# Fitting a minibinder to an Hpt domain

The site on this Hpt domain-containing protein from Flavobacteriia posed a mixed chemical problem. Methionine, proline and aromatic side chains lay among acidic and basic ones, so a binder had to cover greasy surface while leaving polar groups either a partner or access to water.

Target sequence: MEKEYSFKTALDSSVLEDFYEGDLGYALSMFELFNEQIPLEISTLQEALSKGDLEGCRRVLHKIKPNFVMVGNSPLSEFCTKIERDIKVGLINFDQAKPEIESIIEEIQETLILLKEETAQLKQHLNQ

Starting binder, 79 residues: MSKEIRAFFDFVYDATIRFQAFFYAKGGRLRFHIFLEDEDGDYPYEYPDTIDVPDDFTKEDAIDLIKEEAEEFLKELEQ

This is the structural model for those sequences.
Amino acid sequence: MEKEYSFKTALDSSVLEDFYEGDLGYALSMFELFNEQIPLEISTLQEALSKGDLEGCRRVLHKIKPNFVMVGNSPLSEFCTKIERDIKVGLINFDQAKPEIESIIEEIQETLILLKEETAQLKQHLNQ
Amino acid sequence: MSKEIRAFFDFVYDATIRFQAFFYAKGGRLRFHIFLEDEDGDYPYEYPDTIDVPDDFTKEDAIDLIKEEAEEFLKELEQ
Repeated sequence: MEKEYSFKTALDSSVLEDFYEGDLGYALSMFELFNEQIPLEISTLQEALSKGDLEGCRRVLHKIKPNFVMVGNSPLSEFCTKIERDIKVGLINFDQAKPEIESIIEEIQETLILLKEETAQLKQHLNQ
Repeated sequence: MSKEIRAFFDFVYDATIRFQAFFYAKGGRLRFHIFLEDEDGDYPYEYPDTIDVPDDFTKEDAIDLIKEEAEEFLKELEQ
């Protein structure tokens, strides 16, 4: 009872509970890793966009997809997968991909806001 | 004495097969998730596990062990 914790800001707390099997230290470490690394990947993605580098954009999306699973945002991982694949097979060009990638960046930034709040709450819980 | 270690990393096996892995070790336990990429860039296989490890387990030790686990996982899939 004293150690009960529910993820408050995750997109699906039951998915995260299943994923980490109640190992809150593991969850906290993965959330902190996300908070440290994903802003750097956003910068790389934004740079690729500014240069019109469609393949550079695809590579970043490919690299970061598993991170969204680790923080309970599987829909964002699926969105990245769809856009990456459309680029890879030539279904969309840069002008078509740009607004989709900008939408992905907005969703990543929203995820970071929620995750920083969740990380802070989880840290407080583990310090009790 | 146990340290908390964590990372995310990737590696390529046989020039074409990429794995991505996340891990956390503390208190003699290593938790990890391994994602196996196929030729199309999808991640159809996810391999979570927990392994007991020595107290002096380092980040390099975790990376080596996870690479071994990933290779064994791949061999099982090939059958």

Every structure and binding outcome here was computed, not measured. In each round, a script made one or more changes to the incumbent, the best binder so far.

## The central strands

Round 1 changed glutamine 20 to arginine and phenylalanine 35 to glycine. On strand 2, the glutamine had hydrogen-bonded to the backbone of target Lys63 and touched Pro66; on strand 3, the phenylalanine had covered target Pro66, Val69 and Met70. Predicted binding was far weaker, and the binder could not be placed reliably. Losing a ring over nonpolar surface and adding positive charge near a lysine were both plausible causes.

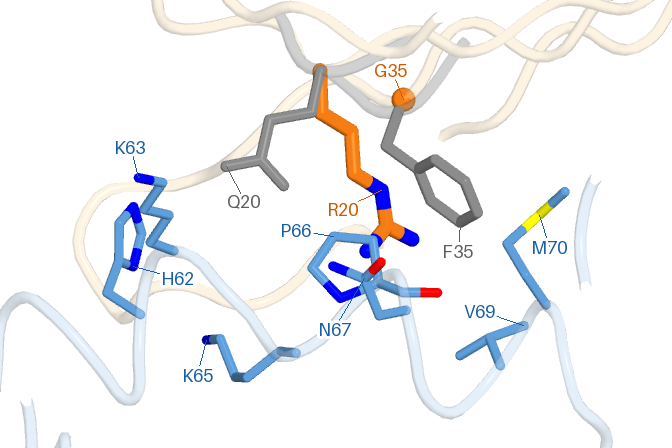
Glutamine 20 to arginine and phenylalanine 35 to glycine, laid onto the earlier pose near target Lys63, Pro66 and Met70, with old side chains gray, new ones orange and target residues blue. Here and below, any dashes link polar atoms that lie close in one sampled model; only those that persist from model to model count as bonds in the text.

Round 2 changed arginine 31 to glycine on strand 3. The arginine had formed a salt bridge with target Asp23, hydrogen-bonded to the Tyr20 backbone and leaned on Tyr26. The result was much weaker predicted binding, with no dependable pose. Glycine probably left target Tyr26 uncovered and may have loosened the strand.

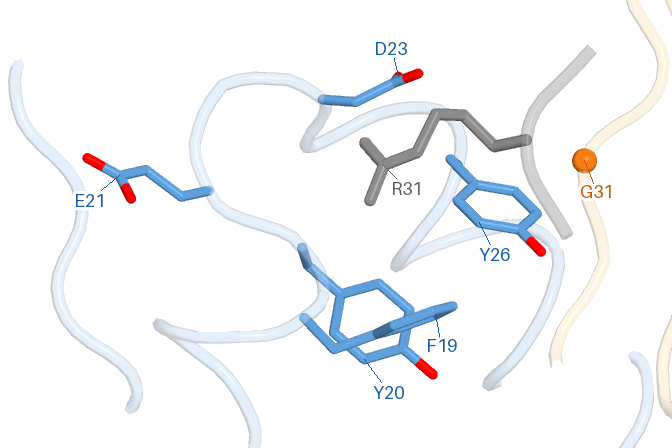
Arginine 31 to glycine, near target Tyr20, Asp23 and Tyr26.

Round 3 changed phenylalanine 22 to tryptophan on strand 2, where the ring had nestled among target Met30, Pro66, Asn67 and Met70. Predicted binding weakened, and the pose became uncertain. The larger indole may not have fitted the space.

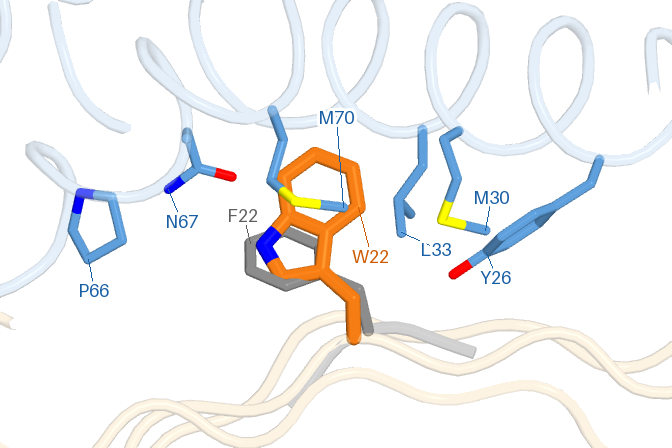
Phenylalanine 22 to tryptophan, among target Met30, Pro66, Asn67 and Met70.

Round 4 changed arginine 31 to tryptophan, replacing the partner of target Tyr20, Asp23 and Tyr26. Predicted binding was about the same, so the starting design remained the incumbent. The tryptophan lay against target Tyr26 and hydrogen-bonded to Asp23, suggesting that this position could do without a positive charge.

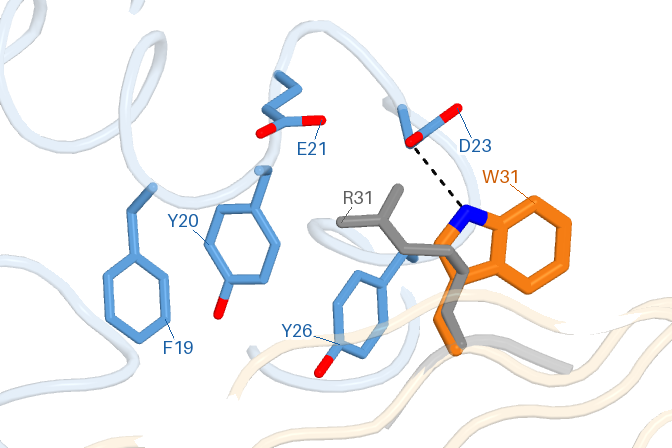
Arginine 31 to tryptophan, beside target Asp23 and Tyr26.

## The outer strands and their neighbors

Round 5 changed phenylalanine 8 to tyrosine on strand 1, where the ring had touched target Leu33. This left predicted binding essentially unchanged, and the change was not kept. The tyrosine also reached target Gln37 and Asn67, but the wider contact apparently added little.

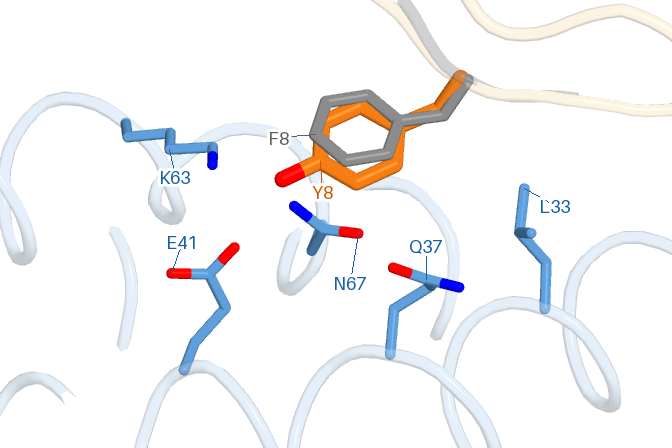
Phenylalanine 8 to tyrosine, near target Leu33, Gln37 and Asn67.

Round 6 changed glutamate 46 to tryptophan on strand 4, where the glutamate had grazed target Phe19. Predicted binding was stronger, and the variant became the incumbent. The tryptophan made no lasting target contact, so its effect may have been indirect. Binder Phe8 gained contact with target Lys63 and Pro66, and binder Gln20 hydrogen-bonded to the target's His62 backbone, although binder Asp42 lost its salt bridge to target Arg85.

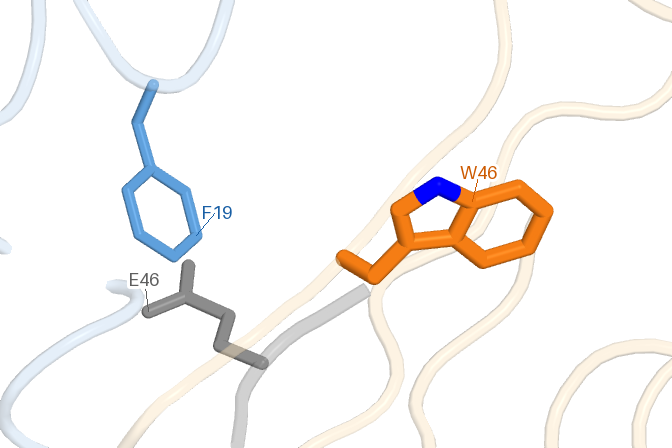
Glutamate 46 to tryptophan, near target Phe19.

Round 7 changed phenylalanine 32 to methionine on strand 3 and aspartate 49 to glutamate on strand 4. The phenylalanine had brushed target Tyr26, while the aspartate had no consistent partner. Together they strengthened predicted binding, and both were carried forward. Neither new residue engaged the target more than its predecessor, so the contacts did not explain the gain.

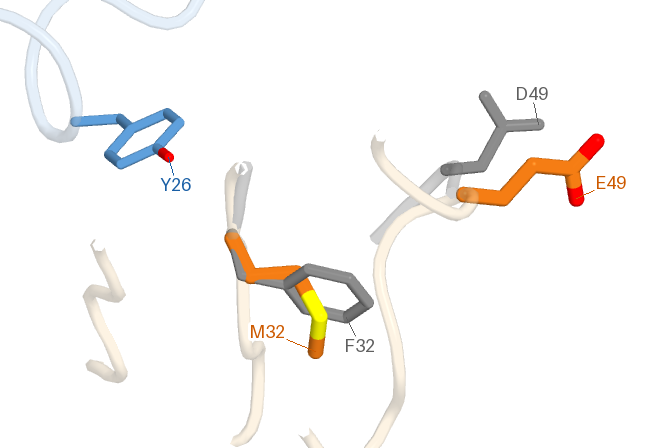
Phenylalanine 32 to methionine and aspartate 49 to glutamate, with target Tyr26.

Round 8 changed phenylalanine 22 to isoleucine and, in a loop, glutamate 37 to threonine. The ring had contacted target Met30, Pro66, Asn67 and Met70, and the glutamate had hydrogen-bonded to target His62. Predicted binding came out far weaker, with no reliable placement. Isoleucine may have underfilled the ring's space, or threonine fallen short of the histidine; the round could not separate them.

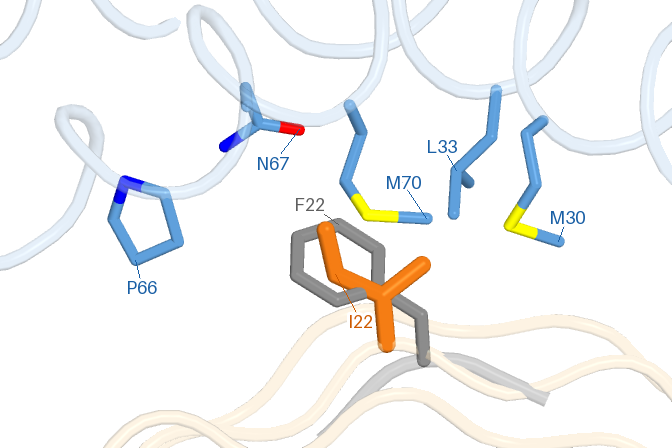
Phenylalanine 22 to isoleucine, among target Met30, Pro66 and Met70.

Round 9 changed arginine 6 to lysine on strand 1. The arginine had hydrogen-bonded to target Ser29 and formed salt bridges with Glu32 and Glu36. Binding was predicted to be weaker. Lysine still touched target Ser29 and paired with Glu32, but lost the hydrogen bond and the bridge to Glu36. Its compact amino group probably could not span the partners of arginine's broad guanidinium.

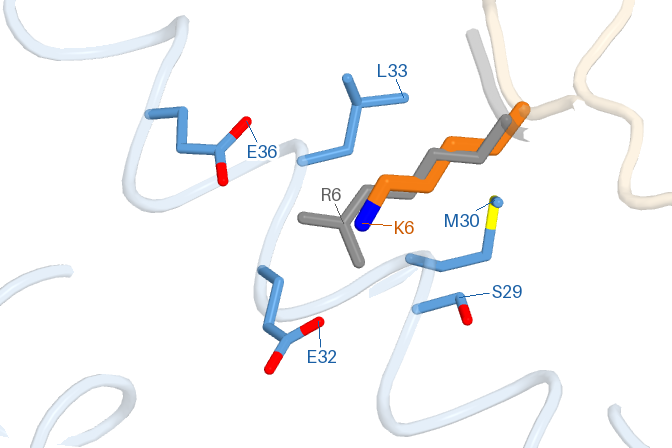
Arginine 6 to lysine, facing target Ser29, Glu32 and Glu36.

Round 10 changed proline 48 to tyrosine on strand 4, where the proline had made no persistent target contact. Predicted binding grew stronger, giving a new incumbent. The tyrosine rested against target Glu21 and Tyr26, and binder Trp46 now met target Phe19, while binder Tyr45 and Tyr47 let go of target Phe19 and Glu21. The added ring probably helped, and removing proline may have let the strand settle differently.

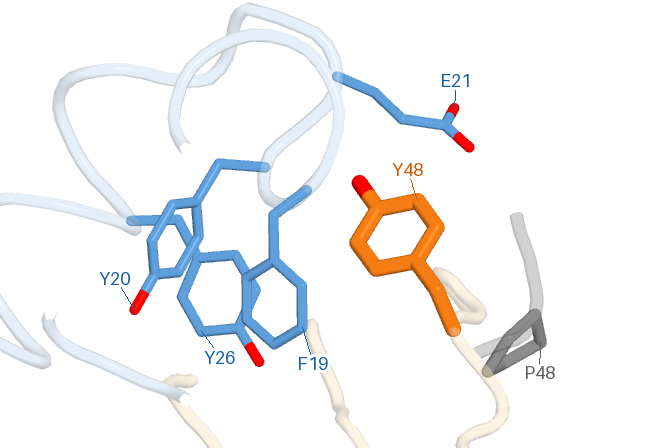
Proline 48 to tyrosine near target Glu21 and Tyr26, with the old binder laid onto the new pose.

Round 11 changed arginine 6 to lysine and alanine 7 to lysine. The arginine had engaged target Ser29, Glu32 and Glu36, and the alanine had skimmed target Leu33. Predicted binding was much weaker. Binder Lys6 held no stable contact, and binder Lys7 only grazed target Ser29. Losing the arginine likely contributed, as in round 9, but the larger drop could have reflected either the second lysine or the different incumbent.

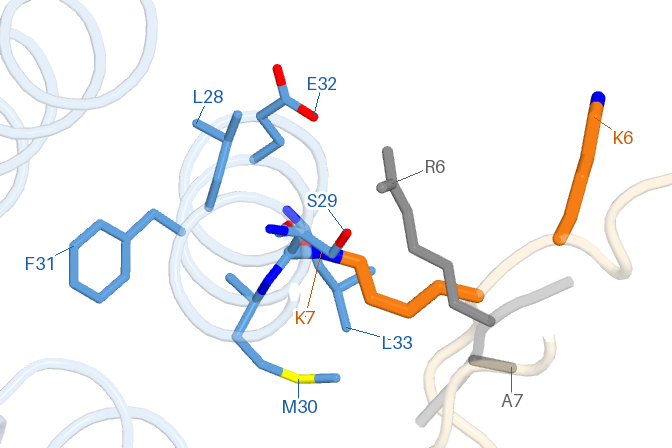
Arginine 6 to lysine and alanine 7 to lysine near target Ser29, Glu32 and Leu33, with the old binder laid onto the new pose.

## Around target Pro66, and the binder's helix

Round 12 changed phenylalanine 8 to glutamine and tyrosine 43 to phenylalanine. The former had touched target Leu33; the latter, in a loop, had lain against target His62, Lys65 and Pro66 and hydrogen-bonded to the histidine. Stronger predicted binding made this variant the incumbent. Binder Gln8 hydrogen-bonded to target Asn67, while binder Phe43 kept the ring's contacts without the hydroxyl. The new amide pairing, the more nonpolar ring, or both could have been responsible.

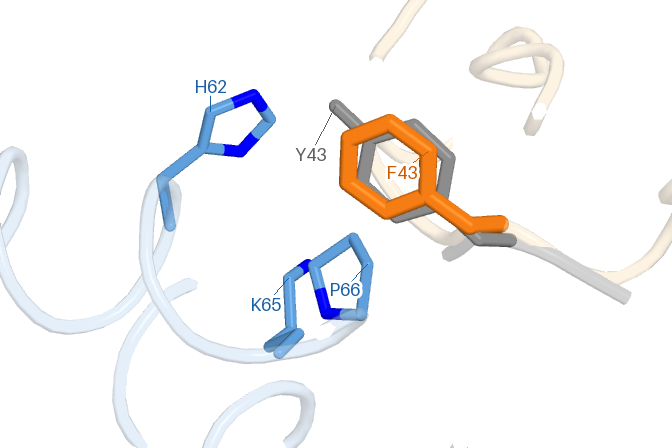
Tyrosine 43 to phenylalanine, against target His62, Lys65 and Pro66.

Round 13 changed phenylalanine 22 to valine, amid target Met30, Pro66, Asn67 and Met70. Predicted binding became far weaker. Valine reached the methionines but not the proline or asparagine. Taken with the tryptophan and isoleucine variants, this suggested a space closely matched to a flat phenyl ring.

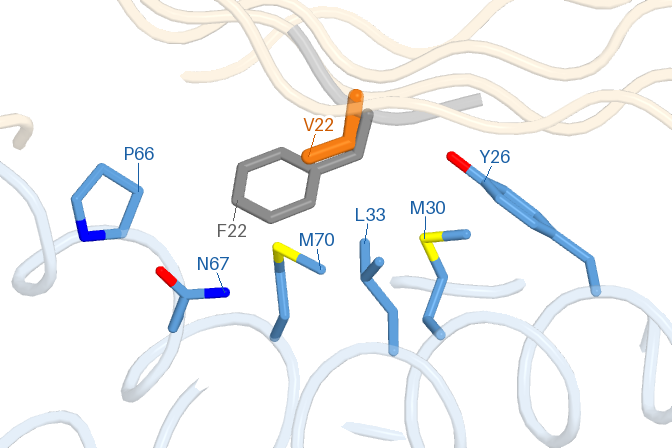
Phenylalanine 22 to valine, among target Met30, Pro66, Asn67 and Met70.

Round 14 changed aspartate 61 to glutamate in the binder's helix, at a position with no regular target contact. Predicted binding held level, and the incumbent stayed. The glutamate also found no partner, so a slightly longer acid presumably mattered little there.

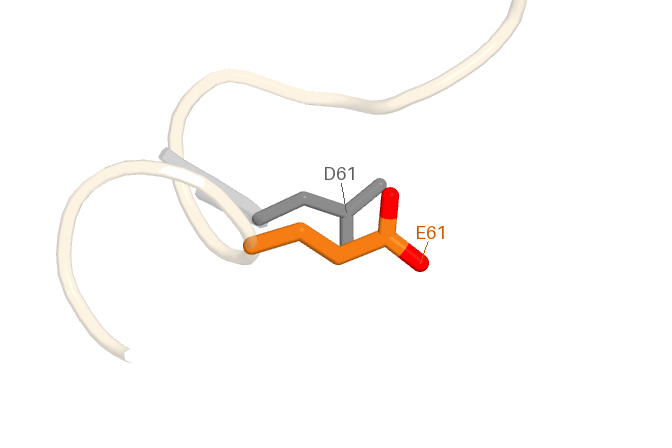
Aspartate 61 to glutamate, with no target residue close enough to draw.

## The patch around target Tyr26

Round 15 changed arginine 31 to valine and lysine 75 to glutamate. The arginine had paired with target Asp23 and leaned on Tyr26; the lysine, in the helix, had not engaged the target. Predicted binding hardly moved, and neither change was kept. Valine still touched target Tyr26, and binder Arg29 took over the salt bridge to target Asp23, possibly compensating.

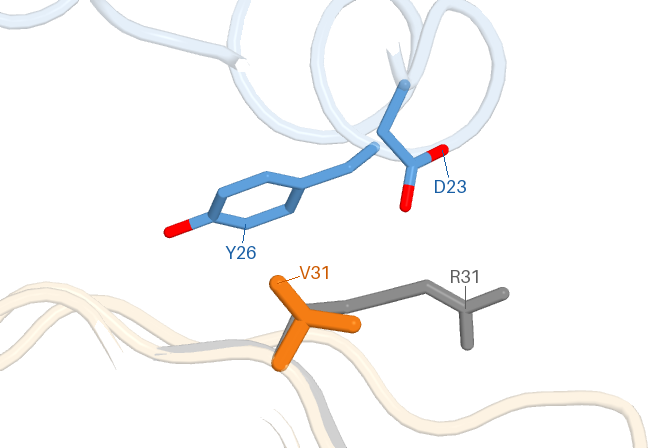
Arginine 31 to valine, beside target Asp23 and Tyr26.

Round 16 changed methionine 1 to glycine and arginine 31 to valine. The terminal methionine had no settled contact, whereas the arginine had met target Asp23 and Tyr26. Predicted binding was similar to that of the incumbent, which stood. Valine again covered target Tyr26 as binder Arg29 paired with target Asp23, and the glycine appeared to be a bystander.

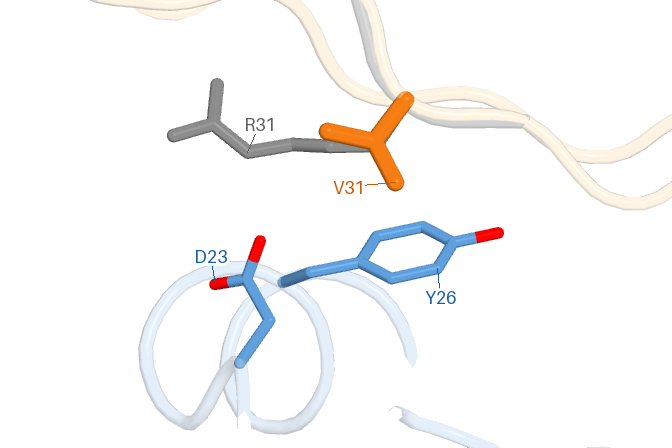
Arginine 31 to valine, with target Asp23 and Tyr26.

Round 17 changed tyrosine 24 to alanine on strand 2 and glutamate 69 to lysine in the helix. The tyrosine had stretched across target Gly25, Tyr26 and Ser29, while the glutamate had no lasting contact. The pair weakened predicted binding. Alanine reached only target Tyr26, the lysine found no partner, and binder Arg6 lost its hydrogen bond to target Ser29. The missing ring was a plausible cause, though neither change was tried alone.

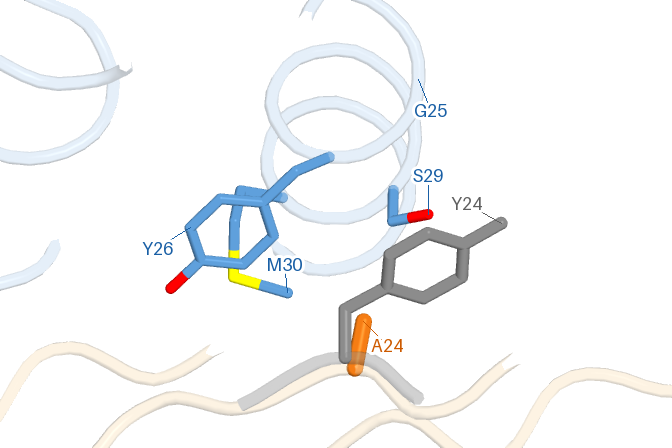
Tyrosine 24 to alanine, near target Gly25, Tyr26 and Ser29.

Round 18 changed only arginine 31 to valine, opposite target Asp23 and Tyr26. There was no appreciable difference in predicted binding, and the arginine was retained. Valine's contact with target Tyr26 and the substitute salt bridge from binder Arg29 both recurred, suggesting that the companion changes in rounds 15 and 16 had masked nothing.

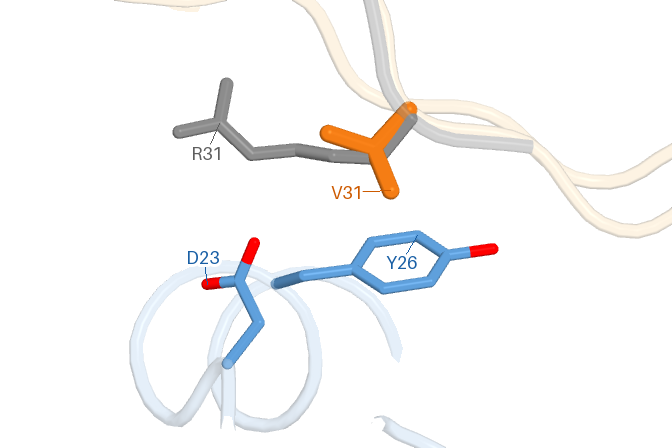
Arginine 31 to valine, facing target Asp23 and Tyr26.

## The whole interface

The best design was the incumbent from round 12, with far stronger predicted binding than the start and a confidently modelled interface. It carried phenylalanine 8 to glutamine, phenylalanine 32 to methionine, tyrosine 43 to phenylalanine, glutamate 46 to tryptophan, proline 48 to tyrosine and aspartate 49 to glutamate.

Final binder: MSKEIRAQFDFVYDATIRFQAFFYAKGGRLRMHIFLEDEDGDFPYWYYETIDVPDDFTKEDAIDLIKEEAEEFLKELEQ

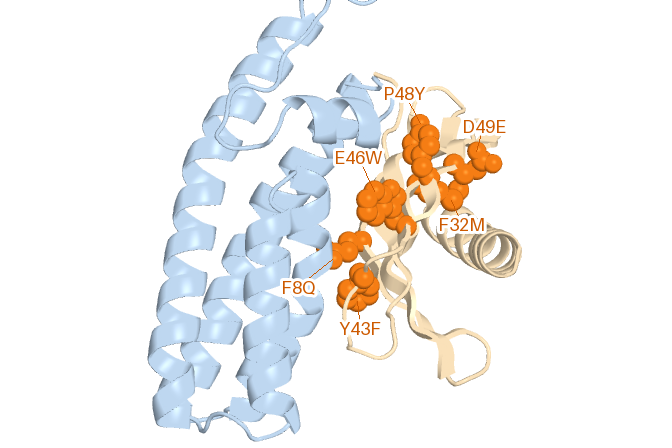
The final complex, with the target pale blue, the binder pale orange and side chains that differ from the start as orange spheres.

The predictions favored an aromatic binder face over the target's nonpolar surface. Binder Phe22 fitted among target Met30, Pro66 and Met70, and every variant replacing it fared worse. Binder Phe35 and Phe43 extended the cover around target Pro66, while binder Tyr24, Tyr48 and the untested His33 surrounded target Tyr26. On strand 4, tryptophan at 46 and tyrosine at 48 each improved predicted binding as single changes.

At the polar rim, the predictions favored arginine at binder position 6, spanning target Glu32 and Glu36. Binder Gln8, facing target Asn67, was tried only together with binder Phe43. Binder position 31 accepted arginine, tryptophan or valine, all of which touched target Tyr26. The choices to avoid in the binder were glycine at 31, lysine at 6, a bulkier ring or smaller branched side chain at 22 and, on the less certain evidence of paired changes, removal of the rings at 24 and 35.